Engineer: The target is a PRC-barrel protein from Cytophagales.

Target sequence: MEHKTDKKINSIDFHEEITLERLENLTDYKVADGYDNVMGWRVVANGELELGKVRALIASKELERILYLDIEVEKNMRNDPNSHLYVLIPIGLAKIDHDAEIVNVDSIDAEAFVSYPRYDGQGIHMDYEYLLYQYYAEHPDIHLEPFKGRTAKYYDHDLLYNQTTVYGNETIGF

Starting minibinder sequence: DDDEDDEELVEELKRYLRRHRDYIRFAYLSSENEEDIERLKNTFYIARSDLSFKREEFIKIFDEVLKEIV

Folding the sequences together gives this model.
């Protein structure tokens, strides 16, 4: 009797097991002691292309992890320099240069940042994450499972969401 | 500067949207109100700001492709 419901859930529904929030809005959480708070740092792509600056750290309480850097896109990387546009960069692609106070981000494709999905910086909706998923799914060296929404398994990807490139294995906390 | 260049941009946008047809169909069919649908369109519009469409032009093209998909 429930097979149609089960099939509909499996074939159509996207899951929302995880919520994304700015770390600054999580009163019980902070960057662990001994790690940099990279807010405001310049973000540079491989080959020294300036993408913008860190505006926020995006975390999940459910996973107790930082998942993205929220980047305000550099004026020269916008088609309309008066429009404020943002991108999410999965945390696993970030590397800290502490002495220079720069976040280096491995680029999947240098030409492709022109078409890297922007968003308006207001809310992080699953529609945007789908487009971000598609951007990385087209990369020849990245192998992703089909996108099924915001699931713990989706954020388990060792390259994209492994925060140890920046914050070690420690959980975010108070 | 050339009308042919504008047509190429429209076709590029259509190809892009069609590449995402399964997701767009899902999001449209699972939407509960007009606000959900407008958010879907705005998300795609903003994501491809590199194409430099005016919002109204982008939405018109999105609606054309949506008719094909749904």

Analyst: All structures and binding effects discussed here are computed predictions, not measurements.

Engineer: The first step puts tyrosine in place of Ala47, in the binder's second helix. What is the verdict?

Analyst: Strongly detrimental, by prediction. Ala47 rests against the target's Pro117 and forms a backbone-to-backbone hydrogen bond with target Arg118. Tyrosine keeps Pro117 and reaches target Leu131, but that bond disappears. The binder's Arg19, Ile46 and Ser49 also lose their respective links to the target's Glu138, Asp120 and Asn79. The large ring probably keeps the helix from seating closely.

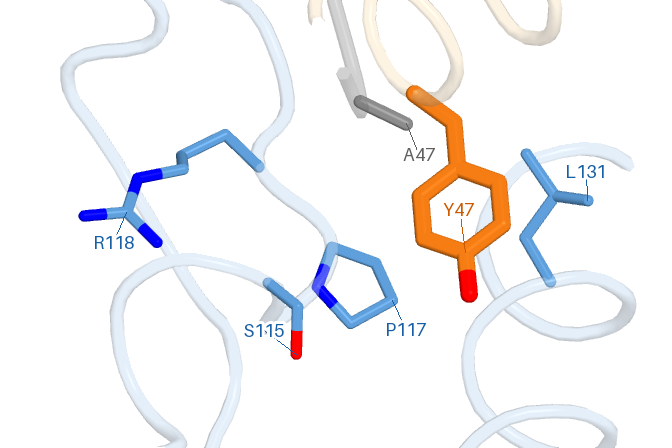
Tyrosine in place of Ala47, with the old side chain gray, the new one orange, and target Ser115, Pro117, Arg118 and Leu131 blue. Only one of the repeated predictions is pictured each time, with dashes for its possible hydrogen bonds; only those that persist from model to model count as bonds in the text.

Engineer: With glutamate in place of Phe44, on the same helix, is binding tighter or looser than in the working design?

Analyst: Much looser, in the prediction. Phe44 lies against the target's Leu131, pairing two hydrophobic side chains. The variant has no reliable placement on the target, so its contacts are unknown, but a carboxylate is plausibly a poor partner for leucine.

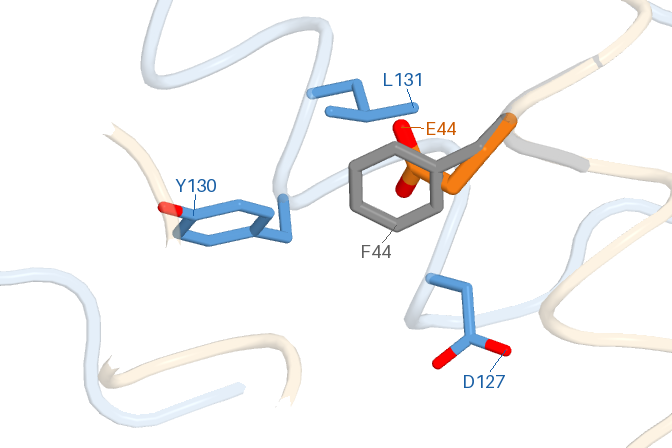
Glutamate in place of Phe44, overlaid on the earlier pose, with target Asp127, Tyr130 and Leu131.

Engineer: Might glutamine in place of Tyr23, in the binder's first helix, weaken binding?

Analyst: Yes, far poorer binding is expected. Tyr23 nestles against the target's Phe14, Asp127 and Tyr130 and hydrogen-bonds to Asp127. Glutamine retains that bond and the Tyr130 contact but gives up Phe14. The binder shifts, its His20 loses a hydrogen bond to Tyr130, and its Phe26 leaves target Asp13 and Phe14. Hydrogen bonding alone apparently cannot replace the ring's broad surface.

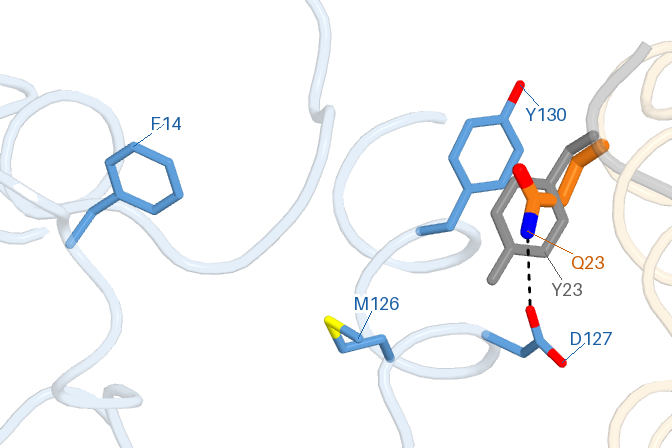
Glutamine in place of Tyr23, with target Phe14, Met126, Asp127 and Tyr130.

Engineer: And the verdict on glutamate in place of Tyr23?

Analyst: Highly detrimental to predicted binding. Glutamate still touches target Tyr130, but sets a negative charge beside target Asp127, where tyrosine offers a hydrogen bond. The binder's His20 loses its hold on Tyr130 and its Phe26 leaves target Asp13, although its Arg48 gains contact with target Ser115. Repulsion likely accompanies the cost of losing the ring.

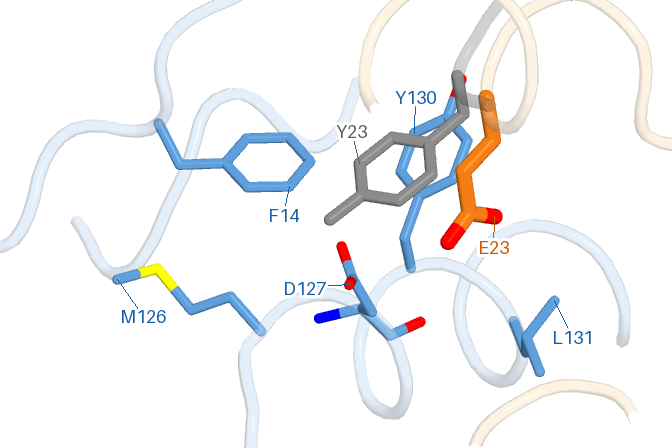
Glutamate in place of Tyr23, with target Phe14, Met126, Asp127, Tyr130 and Leu131.

Engineer: Back on the second helix, does glutamate in place of Ala47 make a tighter or a looser binder?

Analyst: A far looser one is predicted. No dependable bound arrangement emerges to compare with alanine's fit against target Pro117 and Arg118. Since both tyrosine and glutamate do badly, I infer that this spot needs a small side chain, even with a positive arginine nearby.

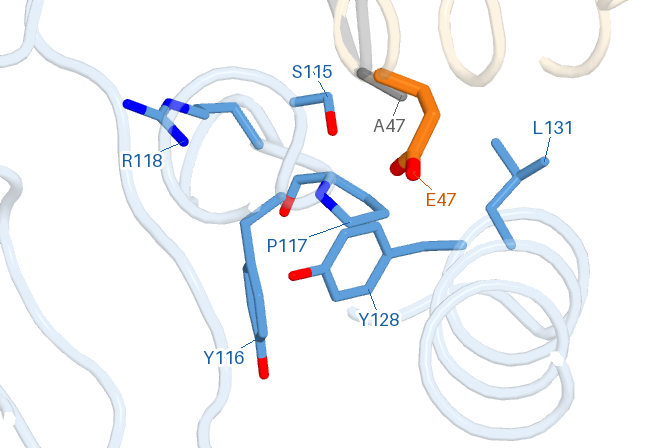
Glutamate in place of Ala47, overlaid on the earlier pose, with target residues including Pro117, Arg118, Tyr128 and Leu131.

Engineer: Might tryptophan in place of Leu40, also in the second helix, bind more poorly?

Analyst: No, predicted binding is similar, and the working design keeps leucine. Both side chains lean on the target's Asp127, so the extra bulk seems to fit without finding another partner. The binder's Phe26 loses target Asp13 here too, suggesting that this contact matters little.

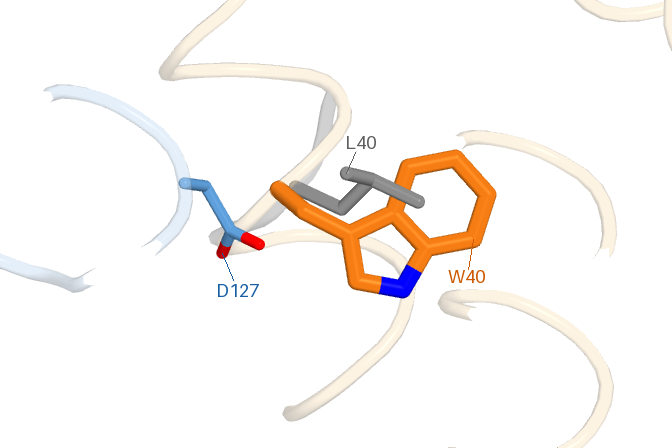
Tryptophan in place of Leu40, with target Asp127.

Engineer: What is the verdict next door, on isoleucine in place of Arg39?

Analyst: Neutral in the prediction, so arginine stays. Either residue sits against the target's His125, which suggests that the positive charge is dispensable. The binder's Phe26 again leaves Asp13, and its Ala47 loses the backbone bond to target Arg118. Losing that bond is therefore unlikely to explain by itself why tyrosine does so badly at position 47.

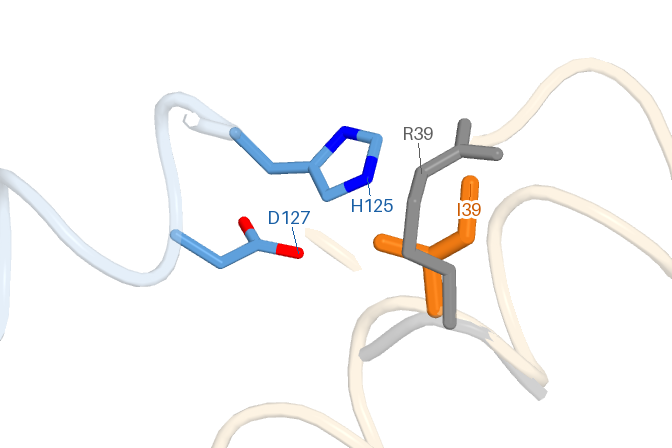
Isoleucine in place of Arg39, with target His125 and Asp127.

Engineer: Is the binder tighter or looser with tyrosine in place of Arg19, in its first helix?

Analyst: Neither; modelled affinity roughly matches the working design, and the change is not kept. Arg19 forms a salt bridge with the target's Glu138, whereas tyrosine only grazes target Gln134. The contacts do not explain why losing the bridge costs so little.

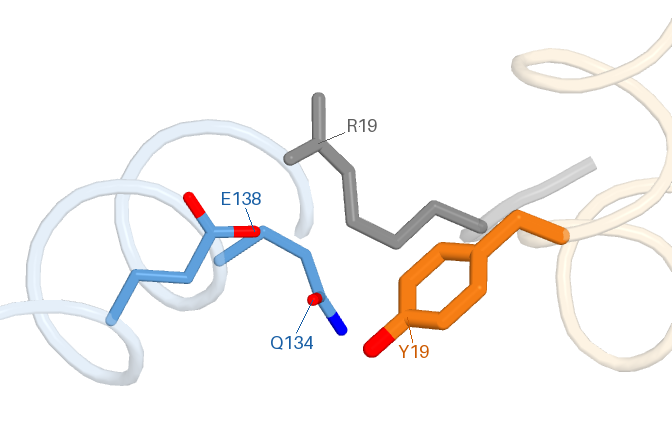
Tyrosine in place of Arg19, with target Gln134 and Glu138.

Engineer: Should I expect poorer binding from glutamate in place of Thr43, in the second helix?

Analyst: Yes, the predicted loss is large. Thr43 fits against the target's Asp127 and Tyr128. Glutamate keeps only Asp127, and the binder's Phe26 parts from target Asp13 and Phe14. A longer, negative side chain probably suits this place poorly because its neighbour on the target is also an acid.

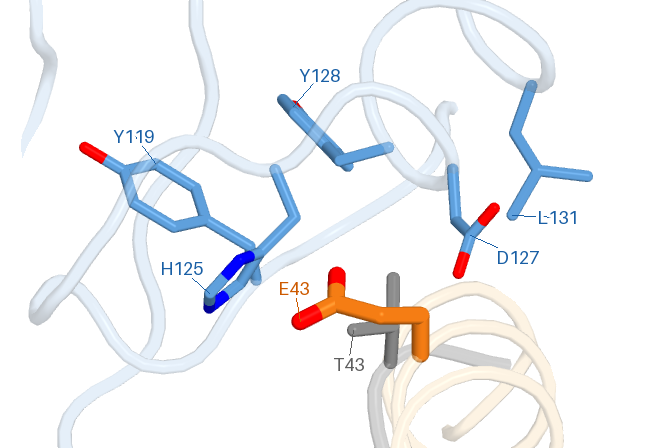
Glutamate in place of Thr43, with target Tyr119, His125, Asp127, Tyr128 and Leu131.

Engineer: How does glutamate in place of Leu40 fare, one helical turn away?

Analyst: It is predicted to be very detrimental. Leucine contacts target Asp127, but this variant cannot be positioned with any certainty. Because the larger tryptophan is tolerated here, the likely problem is negative charge near Asp127 rather than size.

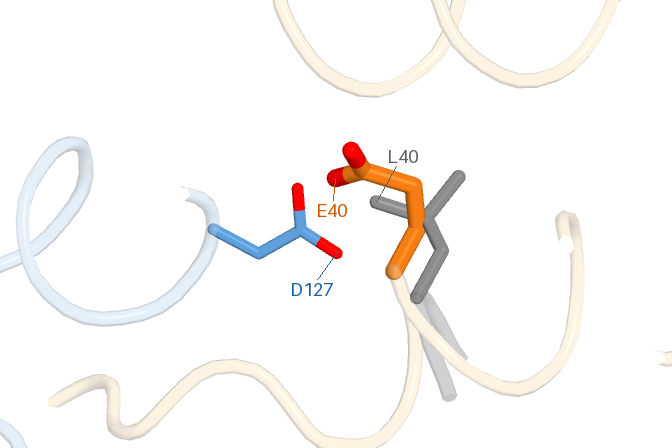
Glutamate in place of Leu40, overlaid on the earlier pose, with target Asp127.

Engineer: Returning to the first helix, does lysine in place of Arg19 tighten or loosen binding?

Analyst: It tightens predicted binding, and this variant becomes the working design. Lysine makes the same salt bridge to target Glu138 as arginine. Its shorter side chain and more compact charge may suit the geometry, but the contacts themselves show no reason for the gain.

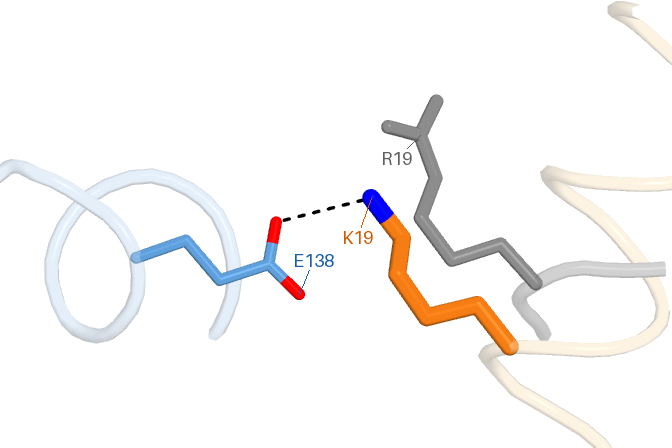
Lysine in place of Arg19, with target Glu138.

Engineer: With Lys19 carried forward, might glutamate in place of Phe26, further along that helix, bind more poorly?

Analyst: No, it is expected to bind better, and the change joins the working design. Before this step, Phe26 touches only the target's Phe14. Glutamate keeps that contact and adds target Ile12, while the binder's Tyr23 loses a contact with target Met126. The added reach along this target loop may help, perhaps through glutamate's methylene groups, with its charge left facing water.

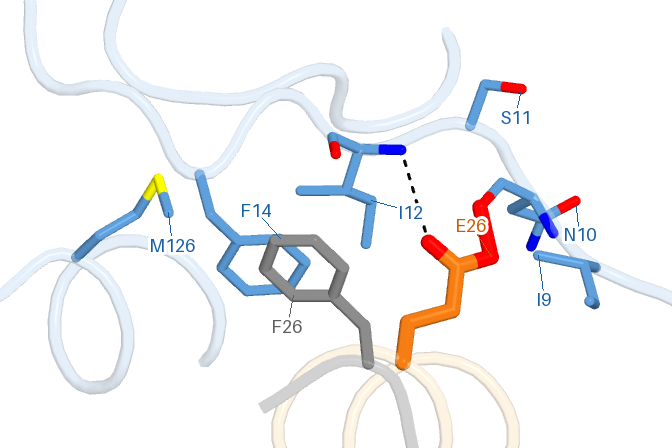
Glutamate in place of Phe26, with target Ile9, Asn10, Ser11, Ile12, Phe14 and Met126.

Engineer: What is the verdict on aspartate in place of that new Glu26?

Analyst: Neutral, as computed, so glutamate stays. Aspartate is a methylene shorter and makes no lasting contact with Ile12, Phe14 or any other target residue. That weakens the packing explanation for glutamate's gain. What both acids share, negative charge and less bulk than phenylalanine, may matter more, though the contacts leave this unsettled.

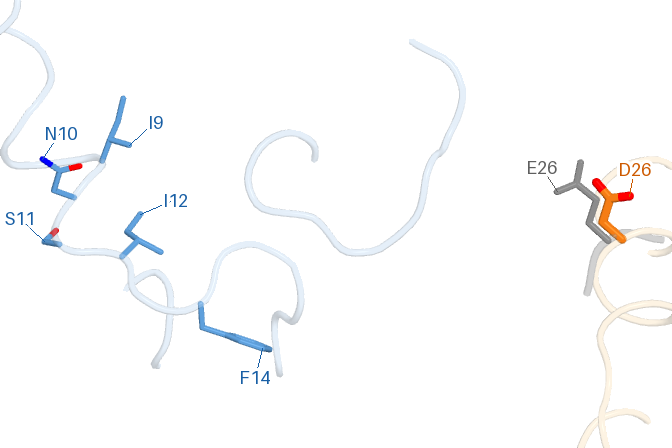
Aspartate in place of Glu26, with target Ile9, Asn10, Ser11, Ile12 and Phe14.

Engineer: Relative to the working design, is binding tighter or looser with tyrosine in place of His20, in the first helix?

Analyst: Far looser, by prediction. His20 lies against the target's Tyr130, Leu131 and Gln134 and hydrogen-bonds to Tyr130. Tyrosine touches the same residues but lacks the bond. This suggests that histidine's compact ring places a polar atom where the longer tyrosine cannot.

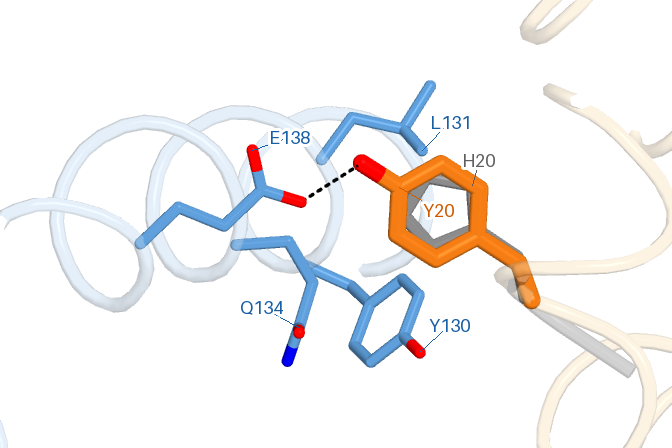
Tyrosine in place of His20, with target Tyr130, Leu131, Gln134 and Glu138.

Engineer: Might methionine in place of His20 reduce binding?

Analyst: Yes, much weaker binding is expected, and histidine stays. The modelled complex is too uncertain to read contacts from. Methionine is flexible and can cover hydrophobic surface, but it probably cannot reproduce histidine's hydrogen bond to target Tyr130, which agrees with the tyrosine result.

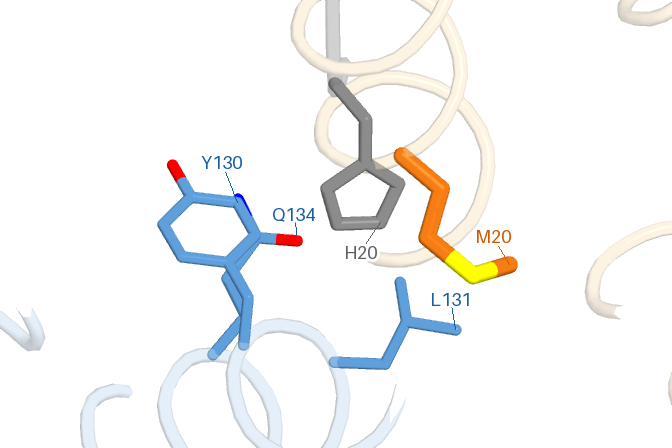
Methionine in place of His20, overlaid on the earlier pose, with target Tyr130, Leu131 and Gln134.

Engineer: Which design comes out best overall?

Analyst: The one with lysine in place of Arg19 and glutamate in place of Phe26. It is predicted to bind better than the start, and its interface is modelled with confidence.

Final sequence: DDDEDDEELVEELKRYLRKHRDYIREAYLSSENEEDIERLKNTFYIARSDLSFKREEFIKIFDEVLKEIV

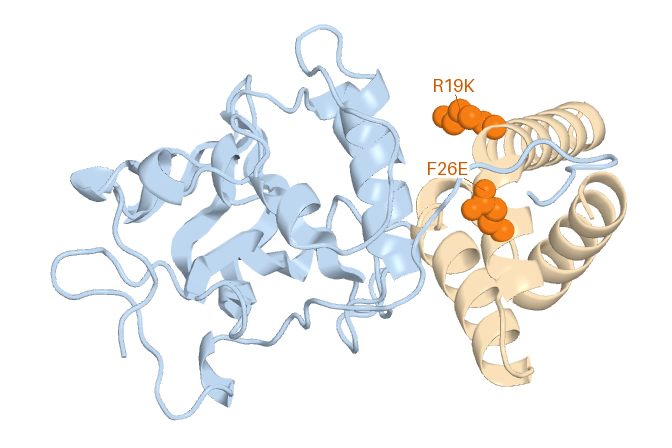
The whole final complex, with the target pale blue, the binder pale orange, and the binder's Lys19 and Glu26 side chains as orange spheres.

Engineer: So what does this target want from a binder?

Analyst: The predictions favor two helices covering the target's Asp127, Tyr130 and Leu131. On the binder's first helix, they favor rings that both pack and hydrogen-bond: His20 to Tyr130, and Tyr23 to Asp127 while also reaching target Phe14. Lysine is the preferred residue of those tried at 19, opposite target Glu138, and either acid suits 26.

On the second helix, they favor hydrophobic Phe44 against Leu131, compact, uncharged Thr43 against target Asp127 and Tyr128, and small Ala47 against target Pro117. Position 39 accepts isoleucine and position 40 accepts tryptophan, without gain. The predictions argue against enlarging Ala47, giving up the hydrogen bond at 20 or the ring at 23, and placing an acid at 44 or at 23, 40 or 43, which face the target's Asp127.